Client: The target is the DUF6471 domain-containing protein from Comamonas: MEPDWEDQARTIIRVELVRARVNYKELAWRFEQMGIQETAANLSNKVARGRFSFAFFLQCMTAIGVTVVDINGAVNGALLMKVPEGDN

My starting antibody Fv, with heavy (HC) and light (LC) chains each numbered sequentially, is: VH: EVKLVESGGGLVKPGGSLKLSCAASGFSSGLYSDSWIRQTPEKRLEWVATIALSGRKTYYPDSVKGRFTISKDNARNTLYLQMSSLRSGDTALYYCTRLDILERALYVWGQGTTVTVSS VL: DVLMTQTPLSLPVSLGDQASISCRSSQSLDEDDGNIYLEWYLQKPGQSPKLLIYKVSNRASGVPDRFSGSGSGTDFTLKISRVEAEDLGVYYCFQSRDNPFTFGSGTKLEIK

This is the structural model for those sequences.
Amino acid sequence: MEPDWEDQARTIIRVELVRARVNYKELAWRFEQMGIQETAANLSNKVARGRFSFAFFLQCMTAIGVTVVDINGAVNGALLMKVPEGDN
Amino acid sequence: EVKLVESGGGLVKPGGSLKLSCAASGFSSGLYSDSWIRQTPEKRLEWVATIALSGRKTYYPDSVKGRFTISKDNARNTLYLQMSSLRSGDTALYYCTRLDILERALYVWGQGTTVTVSS
Amino acid sequence: DVLMTQTPLSLPVSLGDQASISCRSSQSLDEDDGNIYLEWYLQKPGQSPKLLIYKVSNRASGVPDRFSGSGSGTDFTLKISRVEAEDLGVYYCFQSRDNPFTFGSGTKLEIK
Repeated sequence: MEPDWEDQARTIIRVELVRARVNYKELAWRFEQMGIQETAANLSNKVARGRFSFAFFLQCMTAIGVTVVDINGAVNGALLMKVPEGDN
Repeated sequence: EVKLVESGGGLVKPGGSLKLSCAASGFSSGLYSDSWIRQTPEKRLEWVATIALSGRKTYYPDSVKGRFTISKDNARNTLYLQMSSLRSGDTALYYCTRLDILERALYVWGQGTTVTVSS
Repeated sequence: DVLMTQTPLSLPVSLGDQASISCRSSQSLDEDDGNIYLEWYLQKPGQSPKLLIYKVSNRASGVPDRFSGSGSGTDFTLKISRVEAEDLGVYYCFQSRDNPFTFGSGTKLEIK
């Protein structure tokens, strides 16, 4: 039984985005305010790969105002939550 | 708390130029962007310009695009609005404002500086 | 551009009355994530505008609970349950969903 670490990583970001009610269009706009050039499509693809840098993770959490992430809760609960429109 | 103080307003002839300044003081945390909002003599509020926190991106409505330039100097905590090709319709009280990015709300407003465009 | 239409333009009240101000947008302000970036501002005589309500119904810090906001889509309402003298001034709605960001024309709340 081997964990899929990429799936766990992407799920954490997706859960926090849903909890913050931030879709990728809004996330891209916030990144732009932070001086980070990203498209909604590119952000969605980066998250979906689950191979993003920790710096990218920190940028996402900063953009949605999240300071604490529950690794167990986020992973266990996240697959039932619907992702914002415009990303999959 | 953040305080914003505008300056540089005055009387200018049509076609003229003017540069407004906005000094920010106090502690500012979190993500924000800074904007200029103007209030016309008829008391209408109009968005004029926004600059991203990074300073790398600026936004304008069509009514001022190409004539107004927003900029900032982070070392001086100062926001600027360079206005050119001024028209009588640009006569207004110009407010400096700060937008909370997470809530998208203009939570800080300065007292405003008056620009009068008149022959 | 999103046109923001406020009614009434002037609202005379007696102190202690309930007041209700309407704001209508020319396009829906709904987002698929459930956020609606619709704000209310109060400008008291001789002062700068101040934030009252953000995201339709959230009161800004220090705003009394007699202020409440509601609405979705294109129709939004600000209510003041018991008007006090300090509530007098001009109320503006504002959308920050789409560029250009736009304000309503204003509603002057004044004593009869």

Where is the site?

Consultant: It covers the target's mostly helical stretch from Ala20 to Gly35, including an Arg21–Asn23 loop, plus Thr62 to Gly65. All structures and outcomes here are computed predictions, untested by experiment.

Client: HC Leu31 packs against target Met34 and Thr62. Does leucine 31 to serine weaken the interaction?

Consultant: Yes, predicted binding weakens, with no reliable pose. Small, polar serine probably cannot replace that hydrophobic contact.

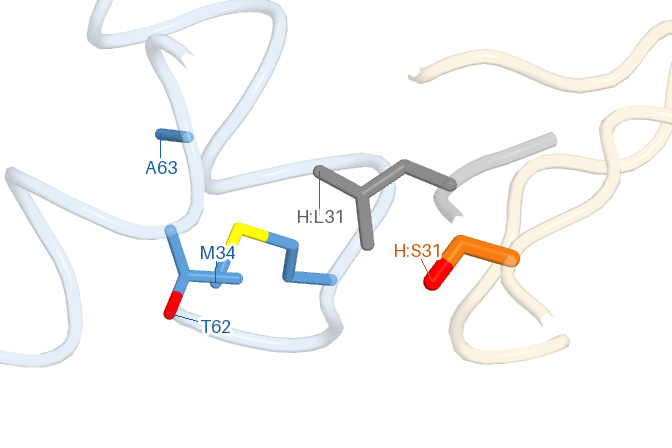
HC leucine 31 to serine, overlaid on the earlier pose near Met34 and Thr62, with old side chain gray, new orange and target blue. Dashes in these pictures mark polar contacts in a single prediction; the discussion ignores those that don't recur across predictions.

Client: LC Tyr37 rests against target Glu26. What does tyrosine 37 to histidine do to the complex?

Consultant: Nothing notable is predicted. Histidine only grazes Glu26, and LC Lys55 now sits near the like-charged target Arg30. A smaller ring seems tolerable here.

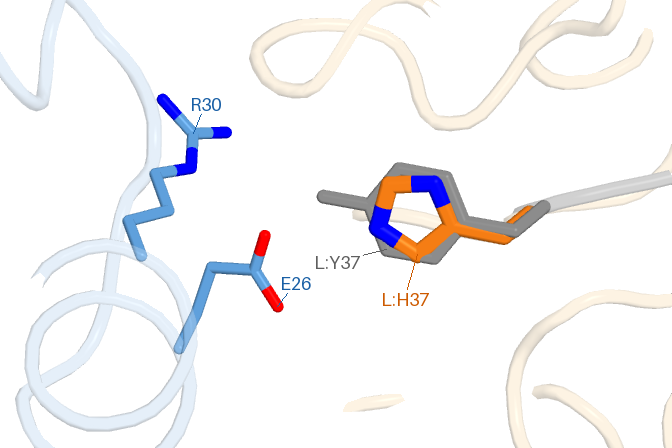
LC tyrosine 37 to histidine, near target Glu26 and Arg30.

Client: HC Leu53 hydrogen-bonds to target Gln33, backbone to backbone. Should leucine 53 to glutamate go into affinity maturation?

Consultant: No, it is expected to undermine binding, and the pose becomes uncertain. A backbone bond alone doesn't explain that.

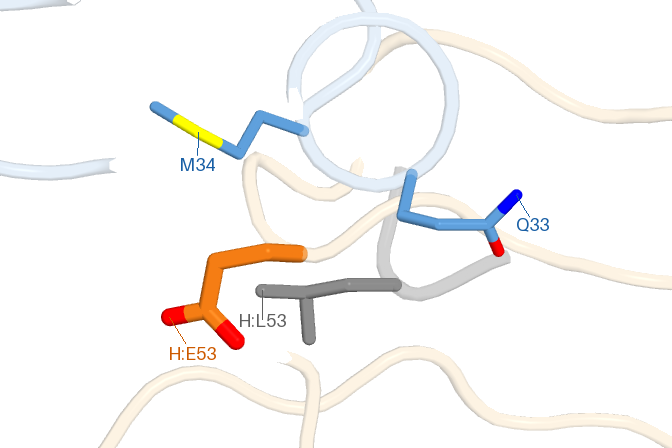
HC leucine 53 to glutamate, near target Gln33 and Met34.

Client: HC Leu31 touches target Met34 and Thr62; HC Tyr59 hydrogen-bonds to Glu32 and Gln33. Does pairing leucine 31 to valine with tyrosine 59 to glutamine weaken binding?

Consultant: Yes, in the prediction, which finds no dependable pose. Shorter reach or the missing ring could be responsible.

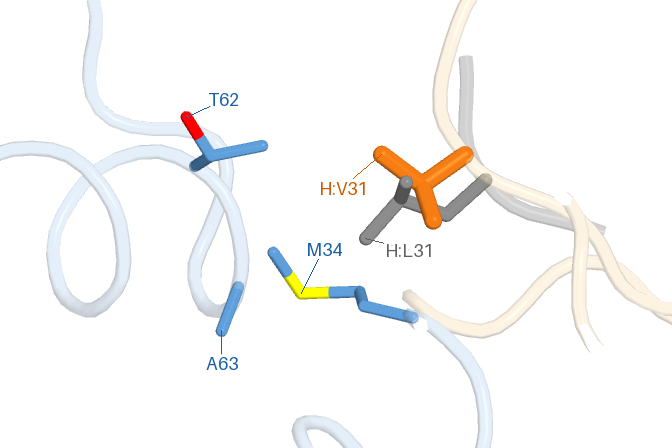
HC leucine 31 to valine, near target Met34 and Thr62.

Client: LC Asn35 hydrogen-bonds to target Arg21's backbone. What does asparagine 35 to aspartate do?

Consultant: It greatly strengthens predicted binding, giving the best design so far. Aspartate packs against Arg21, with a backbone bond and a salt bridge, so charge pairing probably helps. LC Tyr37 gains hydrogen bonds to target Glu26 and Arg30, while LC Asp33 loosens its contacts.

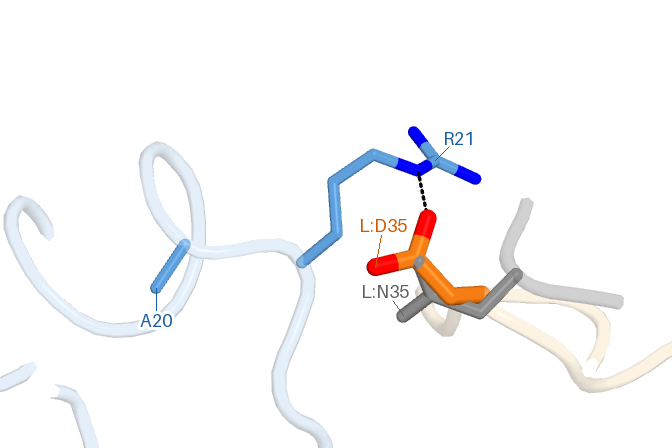
LC asparagine 35 to aspartate, near target Ala20 and Arg21.

Client: HC Ile101 packs against target Trp29, Arg30 and Gln33; LC Asp33 now just brushes Arg21 to Asn23. Should isoleucine 101 to histidine plus aspartate 33 to threonine go in?

Consultant: No, modelled binding falls sharply, without a credible pose. Histidine may fit isoleucine's niche poorly, but neither mutation is tested alone.

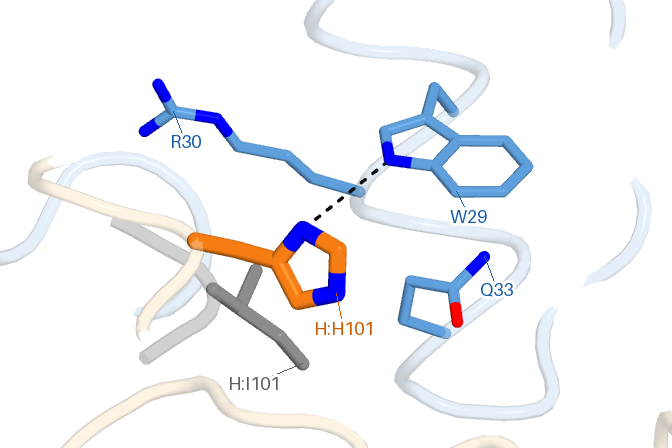
HC isoleucine 101 to histidine, near target Trp29, Arg30 and Gln33.

Client: LC Gly34's backbone hydrogen-bonds to target Arg21. Does glycine 34 to threonine weaken the interaction?

Consultant: No, it is predicted to tighten, and this becomes the best design so far. Threonine keeps that bond, adds one to Arg21's backbone and packs against Asn23, whose backbone now pairs with LC Asp33's. A small hydroxyl-bearing side chain apparently suits this loop.

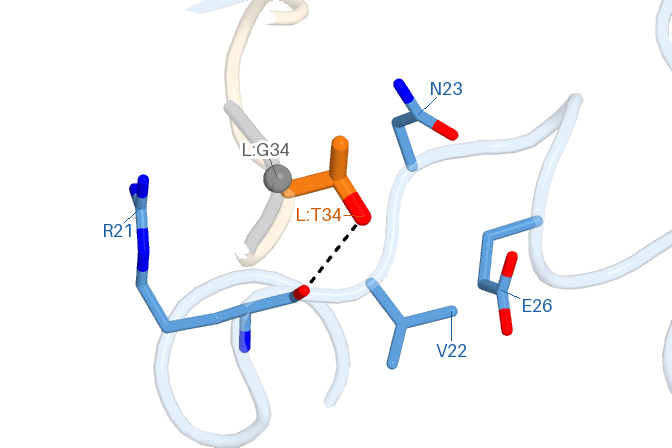
LC glycine 34 to threonine, near target Arg21 and Asn23.

Client: HC Arg104 salt-bridges target Glu26 and lies against Trp29. What does arginine 104 to methionine do, alongside LC threonine 34 to arginine at that Arg21–Asn23 contact?

Consultant: Computed binding weakens greatly, and no pose is trustworthy. Methionine cannot form the bridge, and arginine brings positive charge near target Arg21; either could matter.

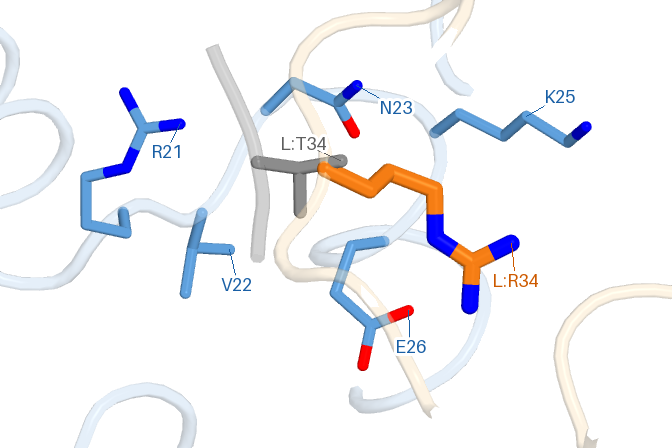
LC threonine 34 to arginine, overlaid on the earlier pose near target Arg21 and Asn23.

Client: HC Ser33 only skims target Gln33. Should serine 33 to arginine go in?

Consultant: No, it is expected to damage binding badly. The model cannot place the antibody confidently, perhaps because arginine is too bulky here.

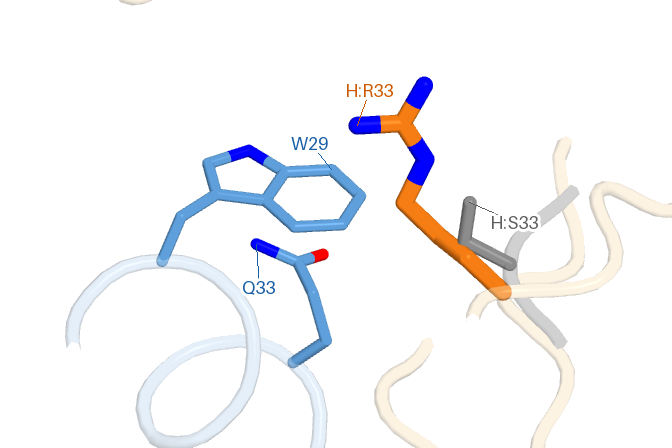
HC serine 33 to arginine, near target Trp29 and Gln33.

Client: HC Leu99 and Arg104 both touch target Trp29, and Arg104 bridges to Glu26. Do leucine 99 to phenylalanine and arginine 104 to tyrosine weaken binding?

Consultant: Yes, heavily, in a prediction with no settled pose. Both variants lacking Arg104 fare poorly, suggesting its charge matters, though each carries another mutation.

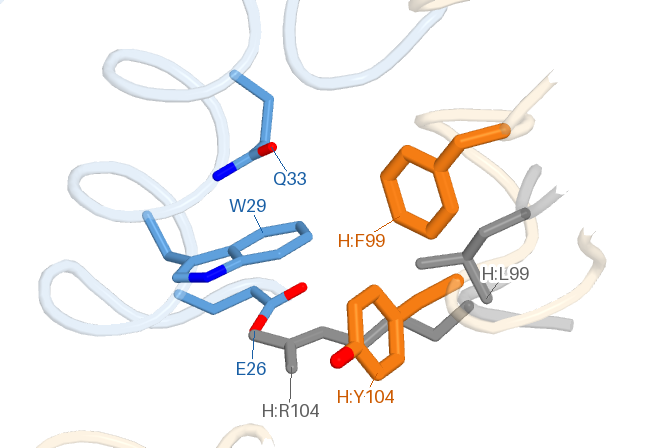
HC leucine 99 to phenylalanine and arginine 104 to tyrosine, near target Glu26 and Trp29.

Client: HC Ala52 touches target Gln33; HC Leu102 packs against Ile64 and Gly65, its backbone bonding to Arg30. What do alanine 52 to tyrosine and leucine 102 to lysine do?

Consultant: They weaken the modelled complex. Tyrosine reaches Glu32 and Gln33, but HC Tyr59 loses its hydrogen bonds there. Lysine keeps only the backbone bond. Crowding, lost packing or both may be responsible.

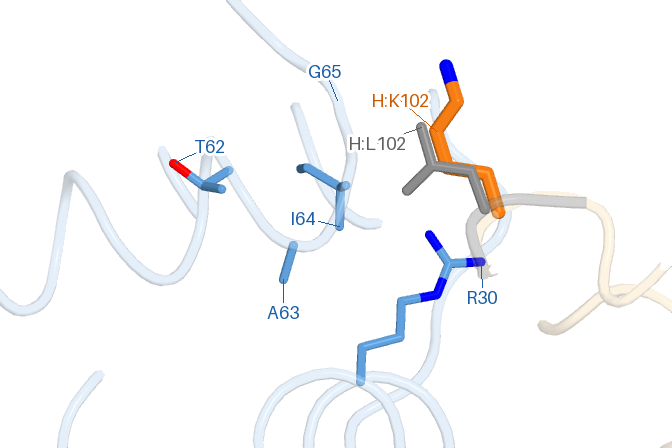
HC leucine 102 to lysine, near target Arg30, Ile64 and Gly65.

Client: LC Asp35 salt-bridges target Arg21. Should aspartate 35 to valine go in?

Consultant: No, predicted binding drops. Valine retains the packing and backbone bond but loses the bridge. LC Glu31's bridge to target Lys25 and backbone bonds to Asn23 also disappear, suggesting the acid anchors this loop.

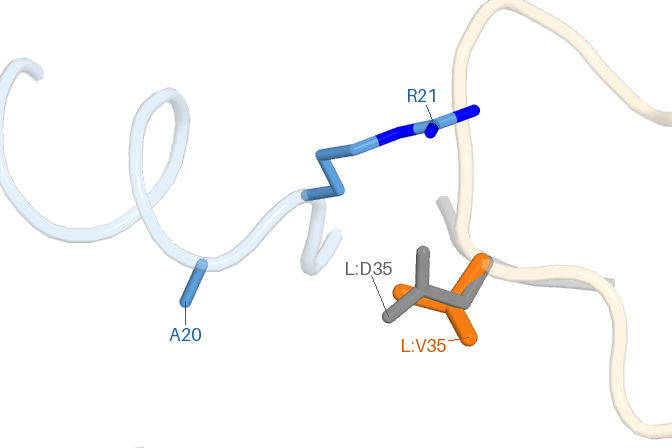
LC aspartate 35 to valine, near target Ala20 and Arg21.

Client: HC Arg56 hydrogen-bonds to target Gly35's backbone, and LC Tyr37 to Glu26 and Arg30. Do arginine 56 to lysine and tyrosine 37 to serine weaken binding?

Consultant: Yes, the computed loss is large, with no convincing pose. Serine is probably too short for tyrosine's partners, though lysine may contribute.

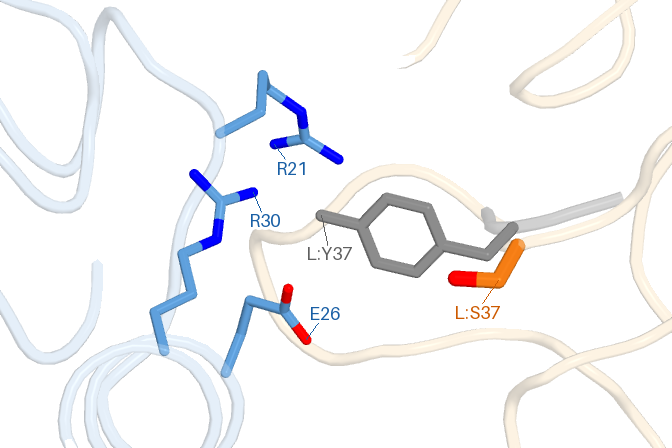
LC tyrosine 37 to serine, overlaid on the earlier pose near target Glu26 and Arg30.

Client: Returning to LC Asp35 and its bridge to target Arg21, what does aspartate 35 to glutamate do?

Consultant: Nothing notable to predicted affinity, so aspartate stays. Glutamate keeps the same Arg21 contacts, implying that charge matters more than length.

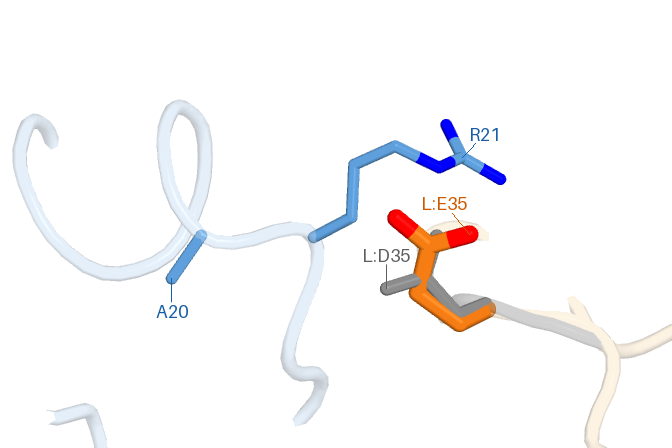
LC aspartate 35 to glutamate, near target Ala20 and Arg21.

Client: HC Lys57 leans on target Glu32. Should lysine 57 to tyrosine go in?

Consultant: It is optional; modelled binding hardly changes, and lysine stays. Tyrosine touches Glu32 and Gly35, and HC Arg56 packs against Gly35, without evident benefit.

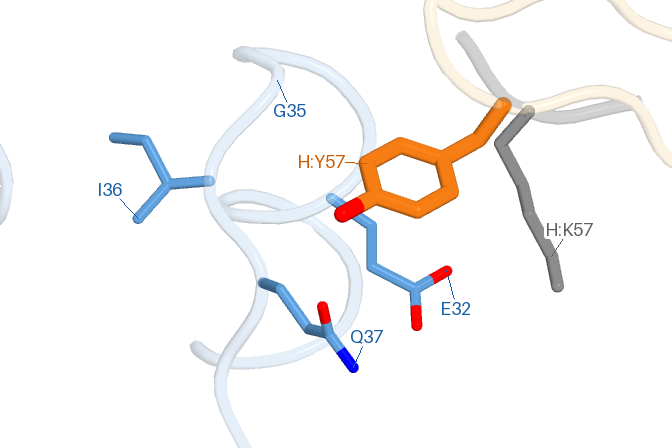
HC lysine 57 to tyrosine, near target Glu32 and Gly35.

Client: LC Tyr37 still bonds to target Glu26 and Arg30. Does tyrosine 37 to glutamate weaken the interaction?

Consultant: Yes, severely in the prediction, leaving the pose unresolved. Glutamate removes the ring and probably repels Glu26.

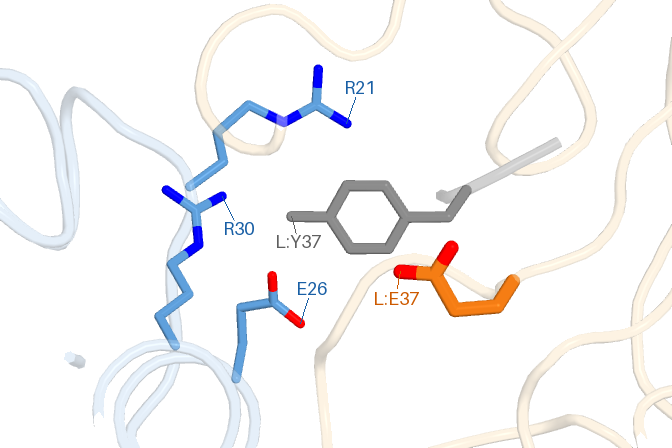
LC tyrosine 37 to glutamate, near target Glu26 and Arg30.

Client: HC Glu103 has no steady target contact; LC Asp33 pairs backbones with target Asn23 and sits near Asp87. What do glutamate 103 to aspartate and aspartate 33 to asparagine do?

Consultant: They strengthen predicted binding, making this the best design so far. Asparagine keeps the backbone bond without the like-charge pairing, HC Asp103 still makes no lasting contact, and HC Ser33 gains a hydrogen bond to target Gln33. Relieved repulsion is plausible, but the mutations' effects aren't separated.

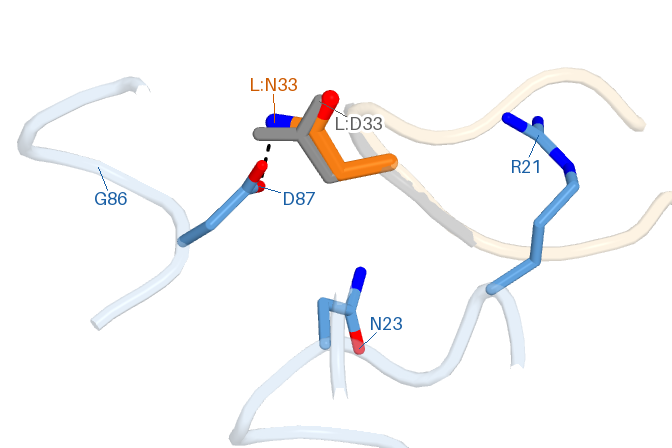
LC aspartate 33 to asparagine, near target Asn23 and Asp87.

Client: HC Leu102 contacts target Arg30, Ile64 and Gly65. Should leucine 102 to tyrosine go in?

Consultant: It is optional, with expected binding about level, so leucine stays. Tyrosine keeps those contacts, touches Ala63 and hydrogen-bonds to Thr62's backbone. HC Lys57 gains a bridge to target Glu32, but HC Ser33 loses its Gln33 bond, perhaps offsetting the gains.

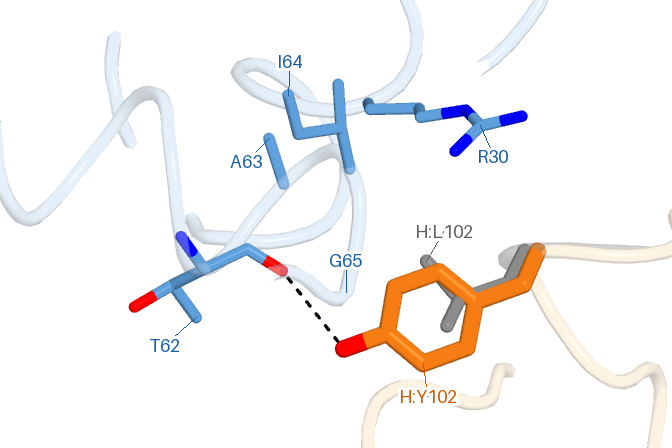
HC leucine 102 to tyrosine, near target Thr62 to Gly65.

Client: Which design is best overall?

Consultant: The one carrying LC asparagine 35 to aspartate, glycine 34 to threonine and aspartate 33 to asparagine, plus HC glutamate 103 to aspartate. It has a confident pose and far stronger predicted binding than the start: VH: EVKLVESGGGLVKPGGSLKLSCAASGFSSGLYSDSWIRQTPEKRLEWVATIALSGRKTYYPDSVKGRFTISKDNARNTLYLQMSSLRSGDTALYYCTRLDILDRALYVWGQGTTVTVSS VL: DVLMTQTPLSLPVSLGDQASISCRSSQSLDEDNTDIYLEWYLQKPGQSPKLLIYKVSNRASGVPDRFSGSGSGTDFTLKISRVEAEDLGVYYCFQSRDNPFTFGSGTKLEIK

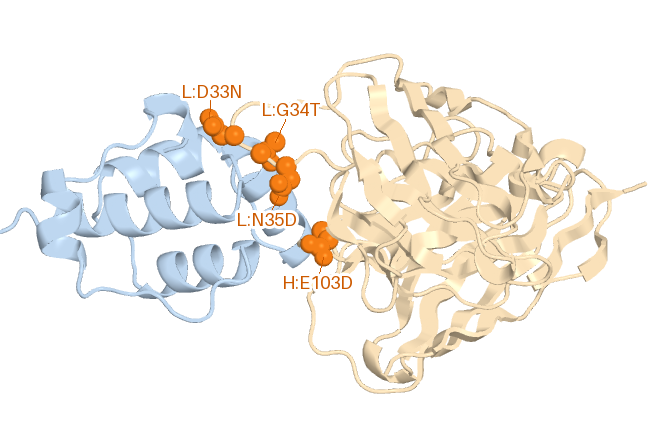
The final complex, with target pale blue, binder pale orange and mutated side chains as orange spheres.

Client: What does this target want from a binder?

Consultant: At its Arg21–Asn23 loop, the predictions favor an acid at LC 35, threonine at LC 34 and possibly a neutral LC 33. Along the helix, they favor a ring at LC 37, with tyrosine bonding to Glu26 and Arg30, and a small HC 33. HC Leu53 is worth keeping, as are leucine at HC 31 against Met34 and Thr62, and leucine or tyrosine at HC 102 against Ile64.

With less certainty, since the evidence comes from paired mutations, they favor HC Arg104 opposite Glu26, HC Leu99 and Ile101 against Trp29, and HC Tyr59 beside Glu32 and Gln33. They disfavor glutamate at LC 37 or HC 53, arginine at HC 33, serine at HC 31, and losing the charge that faces Arg21.